Mutations in a nanobody designed against endoribonuclease YbeY

Target, endoribonuclease YbeY from the Patescibacteria group: MNSLWEKLKNRVLGRKYDLSLFFLPEKEMRRLNSTYRKKDYPANVLSFPLSKTAGEILINSFYKRKVKASTYLFIHSLLHLKGLGHGKRMSETETRMLRAIYPERYEAIMKEFFVSE

Starting nanobody, numbered sequentially along the chain: EVQLVESGGGVVQPGGSLRLSCAASGFVRRIPSVYWYRQAAGIERELIASIIVLDRINYVDSVKGRFTISRDNSENTMYLQMNSLRAEDTGLYYCTAYIRTGRSRLRLIEEYWGQGTLVTVSS

Backbone model:
């Protein structure tokens, strides 16, 4: 776990928020996505709030060594745990945060995850 | 350091029952998911039962209605109750789990494997 991800987590959720992070195989991500979202494809990331101060982020292990892509997925999940839904506020917030880290790459990173869903 | 240790295997007649245990030792804070696998001779390891994130329980069709997965979080122990055992249930049974071990407020959860316990169903 690198210090950037800890800083991002602390900024979005606070230092006292108890966050668990999993990298799971694609087959397990598919099983979870089917169980909890009723979709029959592997998710890129799933987030589960456990309480107001605790939660879990599950990332497809395909992205484990893809640092820029997994950082985007992590930011996206932090914002979901914070309570943001998909929409303009989420999009603007994650763009601002990712641009601060990868000022030249952030658009390309985010385009990897553009899907018509 | 954390270890998973299976027990409860043995020799049993067809139709009999066994209860497998899997104890997590060491500094364990939480166990989000638990899996039981079995491996018969000459066959690839097969997932047979699981308790996944948010406590949803899944079974493969060949064990539904006969096997029950459960756990006791106060003992950090997971169980597989096996009833109506058949010869084809013979094999080496492994538990695996994703286990949170540290106190930090951001923690990577790692997968752990036991060494297995042998179940033999024979007359």
């Amino acid at each position: 776990m690198n210090s950037l991800w800890e800083k991002l987590k602390n900024r979005v959720l606070g230092r006292k928020y108890d966050l668990s992070l999993f990298f799971l195989p694609e087959k397990e991500m598919r099983r979870l996505n089917s169980t909890y979202r009723k979709k029959d494809y592997p998710a890129n990331v799933l987030s589960f709030p456990l309480s107001k101060t605790a939660g879990e982020i599950l990332i497809n292990s395909f992205y484990k060594r893809k640092v820029k892509a997994s950082t985007y997925l992590f930011i996206h999940s932090l914002l979901h745990l914070k309570g943001l839904g998909h929409g303009k506020r989420m999009s603007e917030t994650e763009t601002r945060m990712l641009r601060a880290i990868y000022p030249e790459r952030y658009e390309a990173i985010m385009k990897e995850f553009f899907v018509s869903e | 350091e954390v270890q998973l240790v299976e027990s409860g295997g043995g020799v049993v007649q067809p139709g009999g029952s066994l209860r497998l245990s899997c104890a997590a030792s060491g500094f364990v804070r939480r166990i989000p998911s638990v899996y039981w696998y079995r491996q018969a001779a000459g066959i690839e390891r097969e997932l047979i039962a699981s308790i996944i994130v948010l406590d949803r329980i899944n079974y493969v069709d060949s064990v539904k209605g006969r096997f029950t997965i459960s756990r006791d979080n106060s003992e950090n122990t997971m169980y597989l109750q096996m009833n109506s055992l058949r010869a084809e249930d013979t094999g080496l049974y492994y538990c695996t789990a994703y286990i949170r071990t540290g106190r930090s407020r951001l923690r990577l959860i790692e997968e752990y494997w036991g060494q297995g316990t042998l179940v033999t169903v024979s007359s």

Every structure and effect reported here rests on a computed prediction of the complex, not on measurement.

Candidate 1. The binder takes lysine in place of Arg30, which forms a salt bridge with target Glu56, and glutamate in place of Tyr98, which lies against target Phe22 and Leu24. The predicted effect is negative, and the start remains the running best. No reliable pose emerges. A carboxylate beside two hydrophobic side chains is a plausible cost, although the mutations are not tested separately.

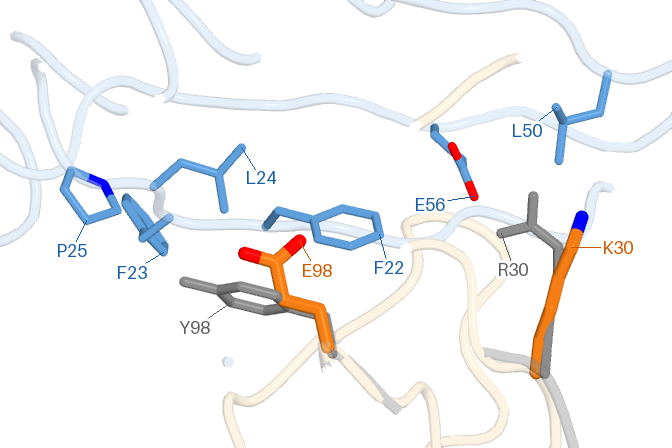
Glu98 and Lys30 overlaid on the earlier pose near target Phe22, Leu24 and Glu56, with old side chains gray, new ones orange and target residues blue. Only one of the repeated predictions is pictured each time, with dashes for its possible hydrogen bonds; a bond that most other predictions lack is treated as absent in the text.

Candidate 2. Isoleucine goes in place of binder Arg56, which touches target Thr35 near the like-charged Lys38, and proline in place of Ile109, which contacts target Ser20 and Phe22 and pairs its backbone with Leu21. Computed binding goes down, and the binder's placement becomes uncertain. Proline has no amide hydrogen to donate, so it may disrupt the pairing with the target strand.

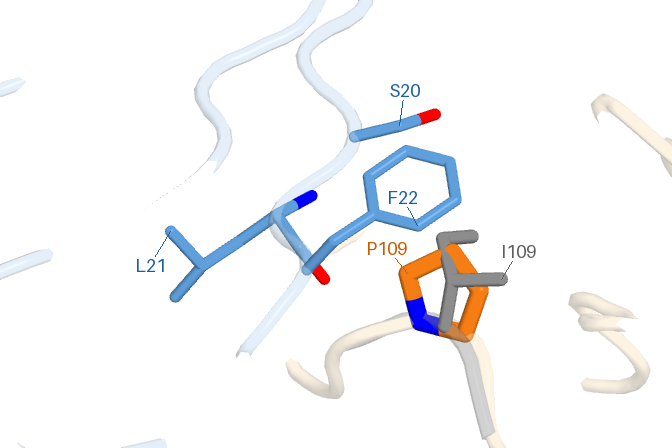
Proline in place of Ile109, overlaid on the earlier pose beside target Ser20, Leu21 and Phe22.

Candidate 3. The binder carries leucine in place of Tyr35, a hydrogen-bond partner of target Glu28, and glutamate in place of Ser104, which only grazes target Asp18. The predicted effect is about neutral, and neither is kept. Leu35 meets target Pro25, while Glu104 stays marginal. Among other shifts, binder Leu47 and Ser50 take up contact with target Glu28, perhaps compensating for the tyrosine.

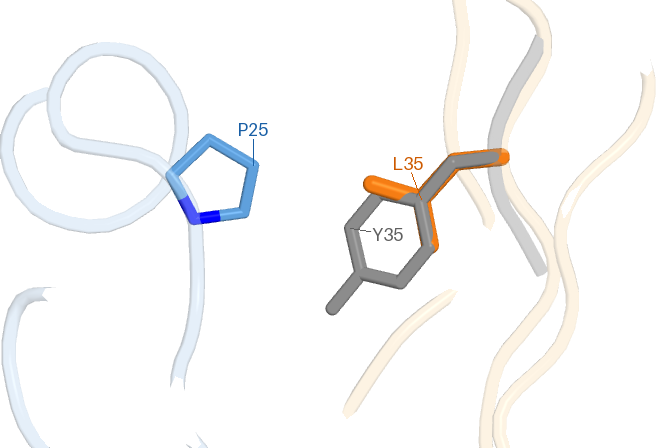
Leucine in place of Tyr35 near target Pro25, with the old binder overlaid on the new pose.

Candidate 4. Tryptophan stands in place of binder Leu54, which rests on target Tyr36 and Phe48, and glutamine in place of Arg105, which runs along target Lys16 to Asp18 and bonds backbone to backbone with Leu19. The modelled interface deteriorates. With no dependable pose, the cause is open: the indole may be too large, or glutamine may support the CDR3 loop less well.

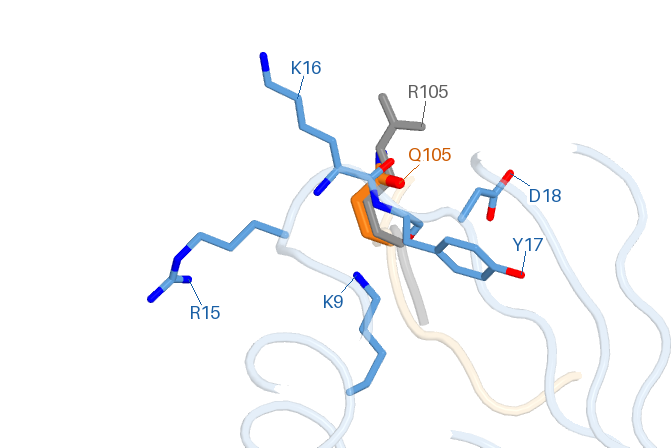
Glutamine in place of Arg105, with target Lys16, Tyr17 and Asp18.

Candidate 5. The binder mutations are glutamine in place of Pro32, which touches target Phe22, and lysine in place of Arg107, whose backbone pairs with target Leu19 and Leu21. Their predicted effect is negative, and the complex has no well-defined arrangement. Lysine could in principle make the same backbone bonds, so the contacts offer no clear explanation.

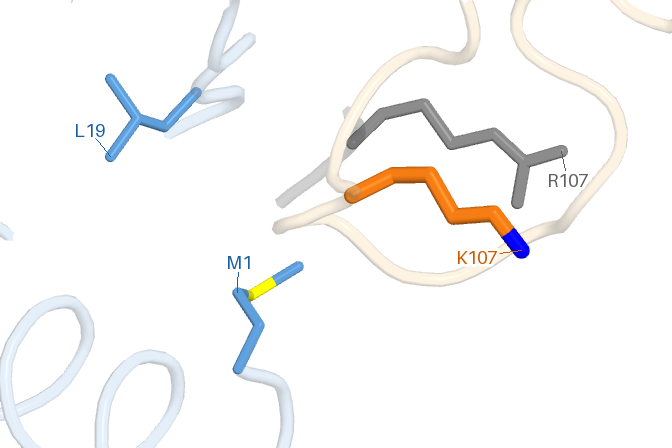
Lysine in place of Arg107, with target Met1 and Leu19.

Candidate 6. Methionine is put in place of binder Val53, which contacts target Phe48 and makes a backbone hydrogen bond to Tyr36, and tryptophan in place of Tyr98, the ring on target Phe22 and Leu24. Computed binding goes down, leaving no trustworthy contacts to inspect. Both side chains grow, so crowding at either site is possible.

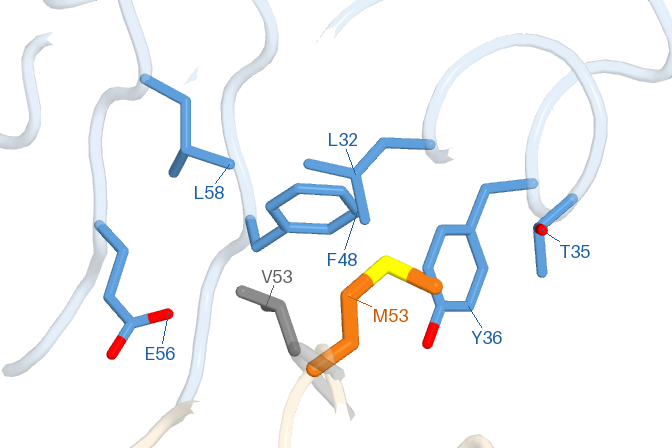
Methionine in place of Val53, overlaid on the earlier pose among target Leu32, Tyr36, Phe48 and Leu58.

Candidate 7. The binder has threonine in place of Ile52, which sits against Leu32, Thr35 and Tyr36 of a target helix, and leucine in place of Arg56, beside target Thr35. The modelled interface holds roughly level, and the start is still the running best. Thr52 only brushes the helix, whereas Leu56 covers target Thr35 and Tyr36. Packing gained at one position may offset packing lost at the other.

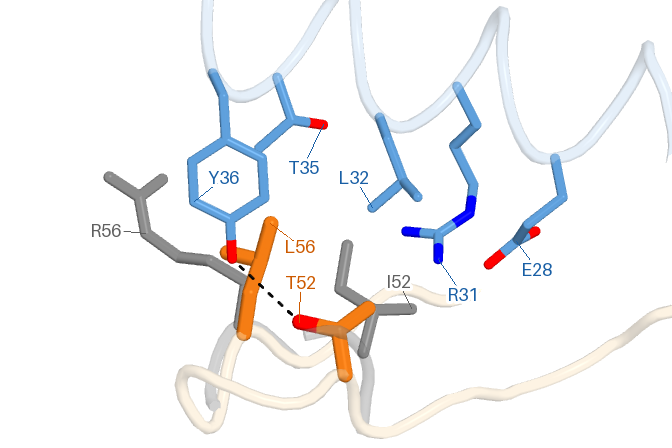
Threonine in place of Ile52 and leucine in place of Arg56, with target Leu32, Thr35 and Tyr36.

Candidate 8. Arginine goes in place of binder Tyr35, the partner of target Glu28, and valine in place of Ile109, which lies along target Ser20 to Phe22. Computed binding goes up, making this the running best. Arg35 forms a salt bridge with target Glu28, and Val109 preserves the isoleucine's packing and backbone bond. The new charge pair is a plausible contributor, but neither mutation is isolated.

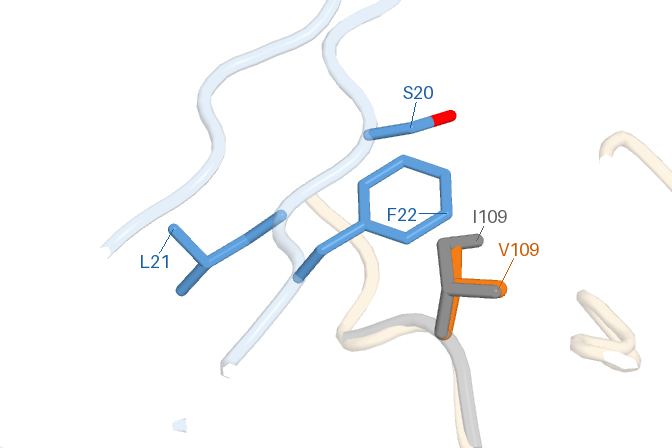
Valine in place of Ile109, with target Ser20, Leu21 and Phe22.

Candidate 9. The binder receives lysine in place of Pro32, on target Phe22, and isoleucine in place of Leu108, on target Met1, Leu21 and Phe23. Computed binding is essentially unchanged, so candidate 8 stays. Ile108 keeps the same neighbours. Lys32 still touches target Phe22 and adds a salt bridge to Glu56, but binder Arg30 loses its own bridge to that glutamate, which suggests an exchange of partners with little net gain.

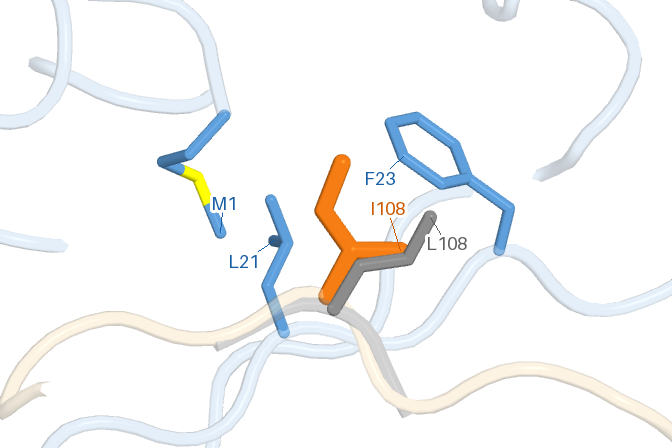
Isoleucine in place of Leu108, with target Met1, Leu21 and Phe23.

Candidate 10. Leucine appears in place of both binder Tyr98, which covers target Phe22 and Leu24, and binder Arg100, which forms a salt bridge with target Asp18 and a hydrogen bond with Ser20. The modelled interface deteriorates sharply, and the pose is unresolved. Leucine can reproduce neither the arginine's polar bonds nor the tyrosine's flat face, and either loss could matter.

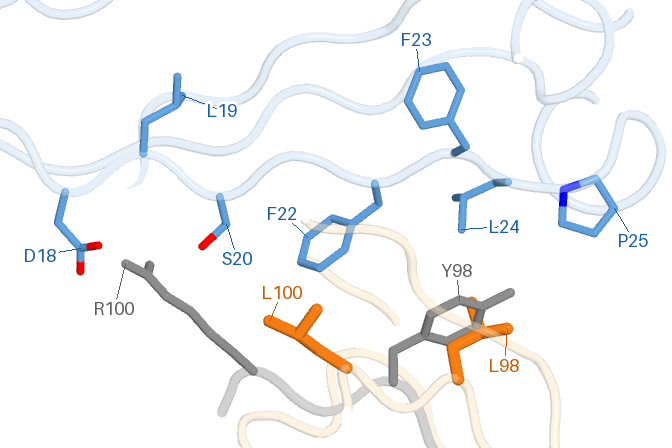
Leucines in place of Tyr98 and Arg100, with target Asp18, Ser20, Phe22 and Leu24.

Candidate 11. The binder takes tryptophan in place of Ser50, which hydrogen-bonds to target Arg31, and tyrosine in place of Val109, on target Ser20 and Phe22. The predicted effect is strongly negative, with no reliable placement. Position 109 accepts isoleucine and valine, both β-branched and suited to a strand, and a large ring may not fit there. This pair alone cannot exclude the tryptophan as the cause.

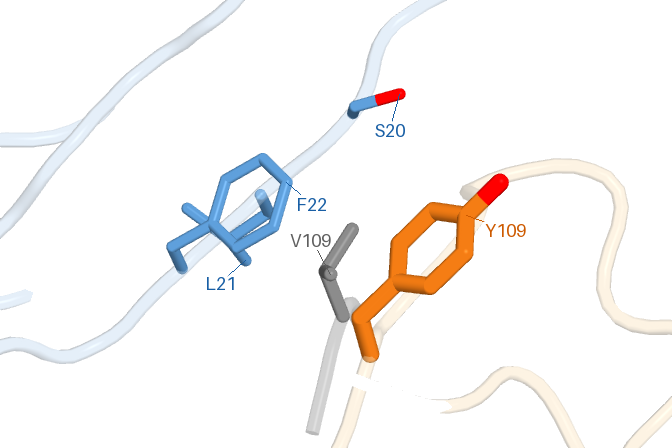
Tyrosine in place of Val109, with target Ser20, Leu21 and Phe22.

Candidate 12. Valine in place of Pro32 and isoleucine in place of Tyr98 alter two binder residues that touch target Phe22, the tyrosine also reaching Leu24. Computed binding goes down steeply, and the new contacts cannot be assigned. Glutamate, tryptophan, leucine and isoleucine at position 98 all accompany losses, which suggests a specific fit for tyrosine, although each comes with a second mutation.

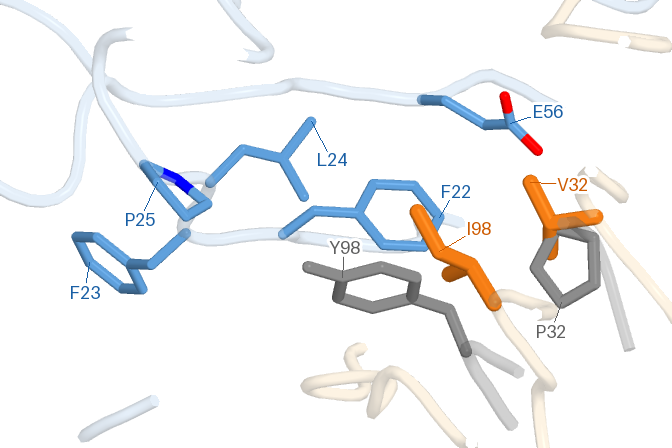
Isoleucine in place of Tyr98 and valine in place of Pro32, with target Phe22, Leu24 and Glu56.

Candidate 13. Histidine stands in place of binder Arg56, now against target Tyr36, and valine in place of Leu106, which nestles among target Met1, Trp5, Glu6, Leu19 and Phe74. A large negative effect is predicted, and the binding geometry is uncertain. Valine may be too short to fill this mostly hydrophobic pocket, though the histidine could also contribute.

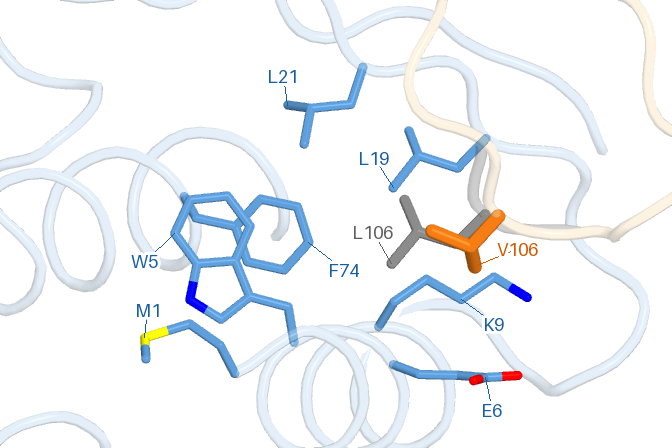
Valine in place of Leu106, with target Met1, Trp5, Leu19 and Phe74.

Candidate 14. The same valine in place of binder Leu106, in the pocket by target Trp5, is paired with alanine in place of Ser104, which scarcely reaches target Asp18. The modelled interface deteriorates and lacks a settled pose. Since position 104 is peripheral and tolerates glutamate in candidate 3, the shortened residue 106 is the likelier cause here and in candidate 13.

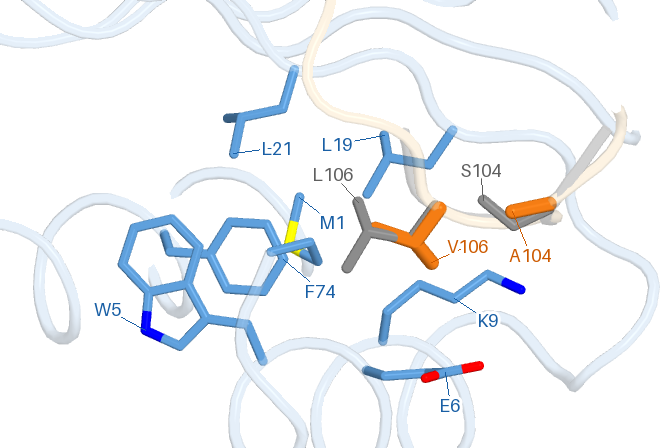
Valine in place of Leu106 and alanine in place of Ser104, with target Trp5, Leu19 and Phe74.

Candidate 15. The binder carries lysine in place of Pro32, on target Phe22, and aspartate in place of Ile52, on target Leu32 and Tyr36. The modelled interface improves greatly, and this becomes the running best. Lys32 again takes over the salt bridge to target Glu56 from binder Arg30. Asp52 retains the helix contacts and hydrogen-bonds to target Tyr36, while binder Val53 gives up its backbone bond to that tyrosine and gains contact with target Phe22. Because Lys32 brings no evident gain in candidate 9, the aspartate, alone or together with the lysine, probably accounts for the difference.

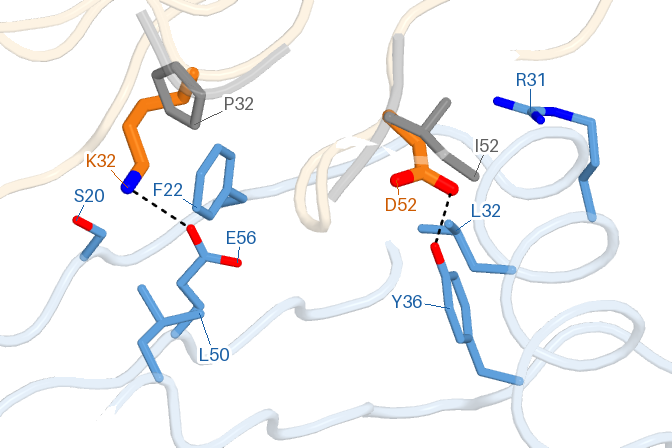
Aspartate in place of Ile52 and lysine in place of Pro32, with target Phe22, Leu32, Tyr36 and Glu56.

Candidate 16. Glycine goes in place of binder Leu54, which leans on target Tyr36 and Phe48, and proline in place of Val109, whose backbone pairs with target Leu21. Computed binding goes down by a wide margin, and no pose can be trusted. Either mutation could be responsible, since glycine removes a hydrophobic side chain and proline removes a backbone hydrogen-bond donor.

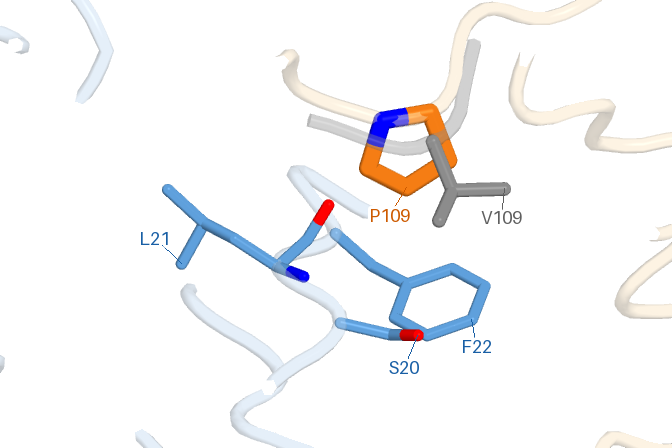
Proline in place of Val109, overlaid on the earlier pose beside target Ser20, Leu21 and Phe22.

Candidate 17. The binder has tryptophan in place of Asn58, at the fringe of target Arg31, and histidine in place of Arg105, which contacts target Tyr17, Asp18 and the Leu19 backbone. The predicted effect is negligible, and candidate 15 remains the running best. Trp58 finds no lasting partner. His105 shifts its packing to target Lys16 but keeps the backbone bond, which may matter more here than the particular side-chain contacts.

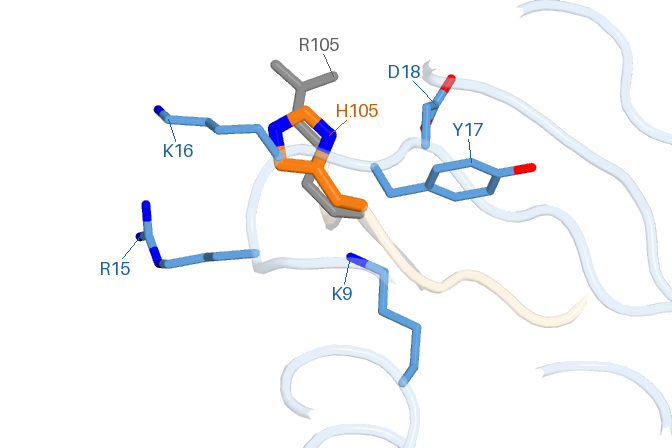
Histidine in place of Arg105, with target Lys16, Tyr17 and Asp18.

Candidate 18. Tyrosine returns in place of binder Arg35, which pairs with target Glu28 but lies near the like-charged Arg31, and tryptophan goes in place of Ser50, now hardly touching that target arginine. The predicted effect is positive, and both are kept. Tyr35 lies against target Glu28 and hydrogen-bonds to it, Trp50 rests on target Arg31, and binder Leu106 adds contact with target Lys9. The pair probably relieves charge repulsion while adding packing. The acceptance of Trp50 also points to Tyr109 as the liability in candidate 11, though the surrounding sequence differs.

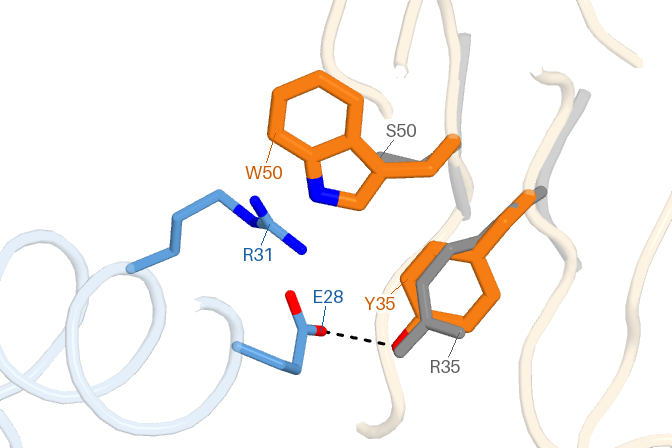
Tyrosine in place of Arg35 and tryptophan in place of Ser50, with target Glu28 and Arg31.

Candidate 18 is the best overall, with a confidently modelled interface and computed binding far above that of the start. It differs from the start by Lys32, Trp50, Asp52 and Val109.

Final nanobody: EVQLVESGGGVVQPGGSLRLSCAASGFVRRIKSVYWYRQAAGIERELIAWIDVLDRINYVDSVKGRFTISRDNSENTMYLQMNSLRAEDTGLYYCTAYIRTGRSRLRLVEEYWGQGTLVTVSS

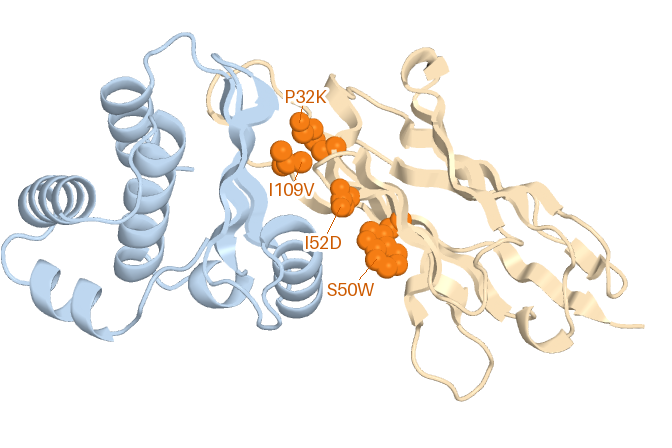
The final complex, with the target pale blue, the binder pale orange and side chains that differ from the start as orange spheres.

Against this target, the predictions favor a binder whose CDR3 pairs with the strand at target Leu19 and Leu21, using the backbone of binder positions 105, 107 and 109. The preferred side chains are leucine at 106 for the hydrophobic pocket, leucine or isoleucine at 108, and valine or isoleucine at 109. Binder Tyr98 covers target Phe22 and Leu24, and binder Arg100 complements target Asp18.

In CDR1 and CDR2, the favored combination has lysine at 32 for target Glu56, aspartate at 52 for target Tyr36, and moderately sized aliphatic residues at 53 and 54. Where target Glu28 and Arg31 set opposite charges side by side, neutral aromatics at binder 35 and 50 are preferred to arginine and serine. Binder positions 58 and 104 appear to contribute little. With the caution that all mutations come in pairs, the predictions argue against proline or a large ring at 109, a shorter side chain at 106, replacement of Tyr98, loss of the charge at 100, and large changes of size at 54.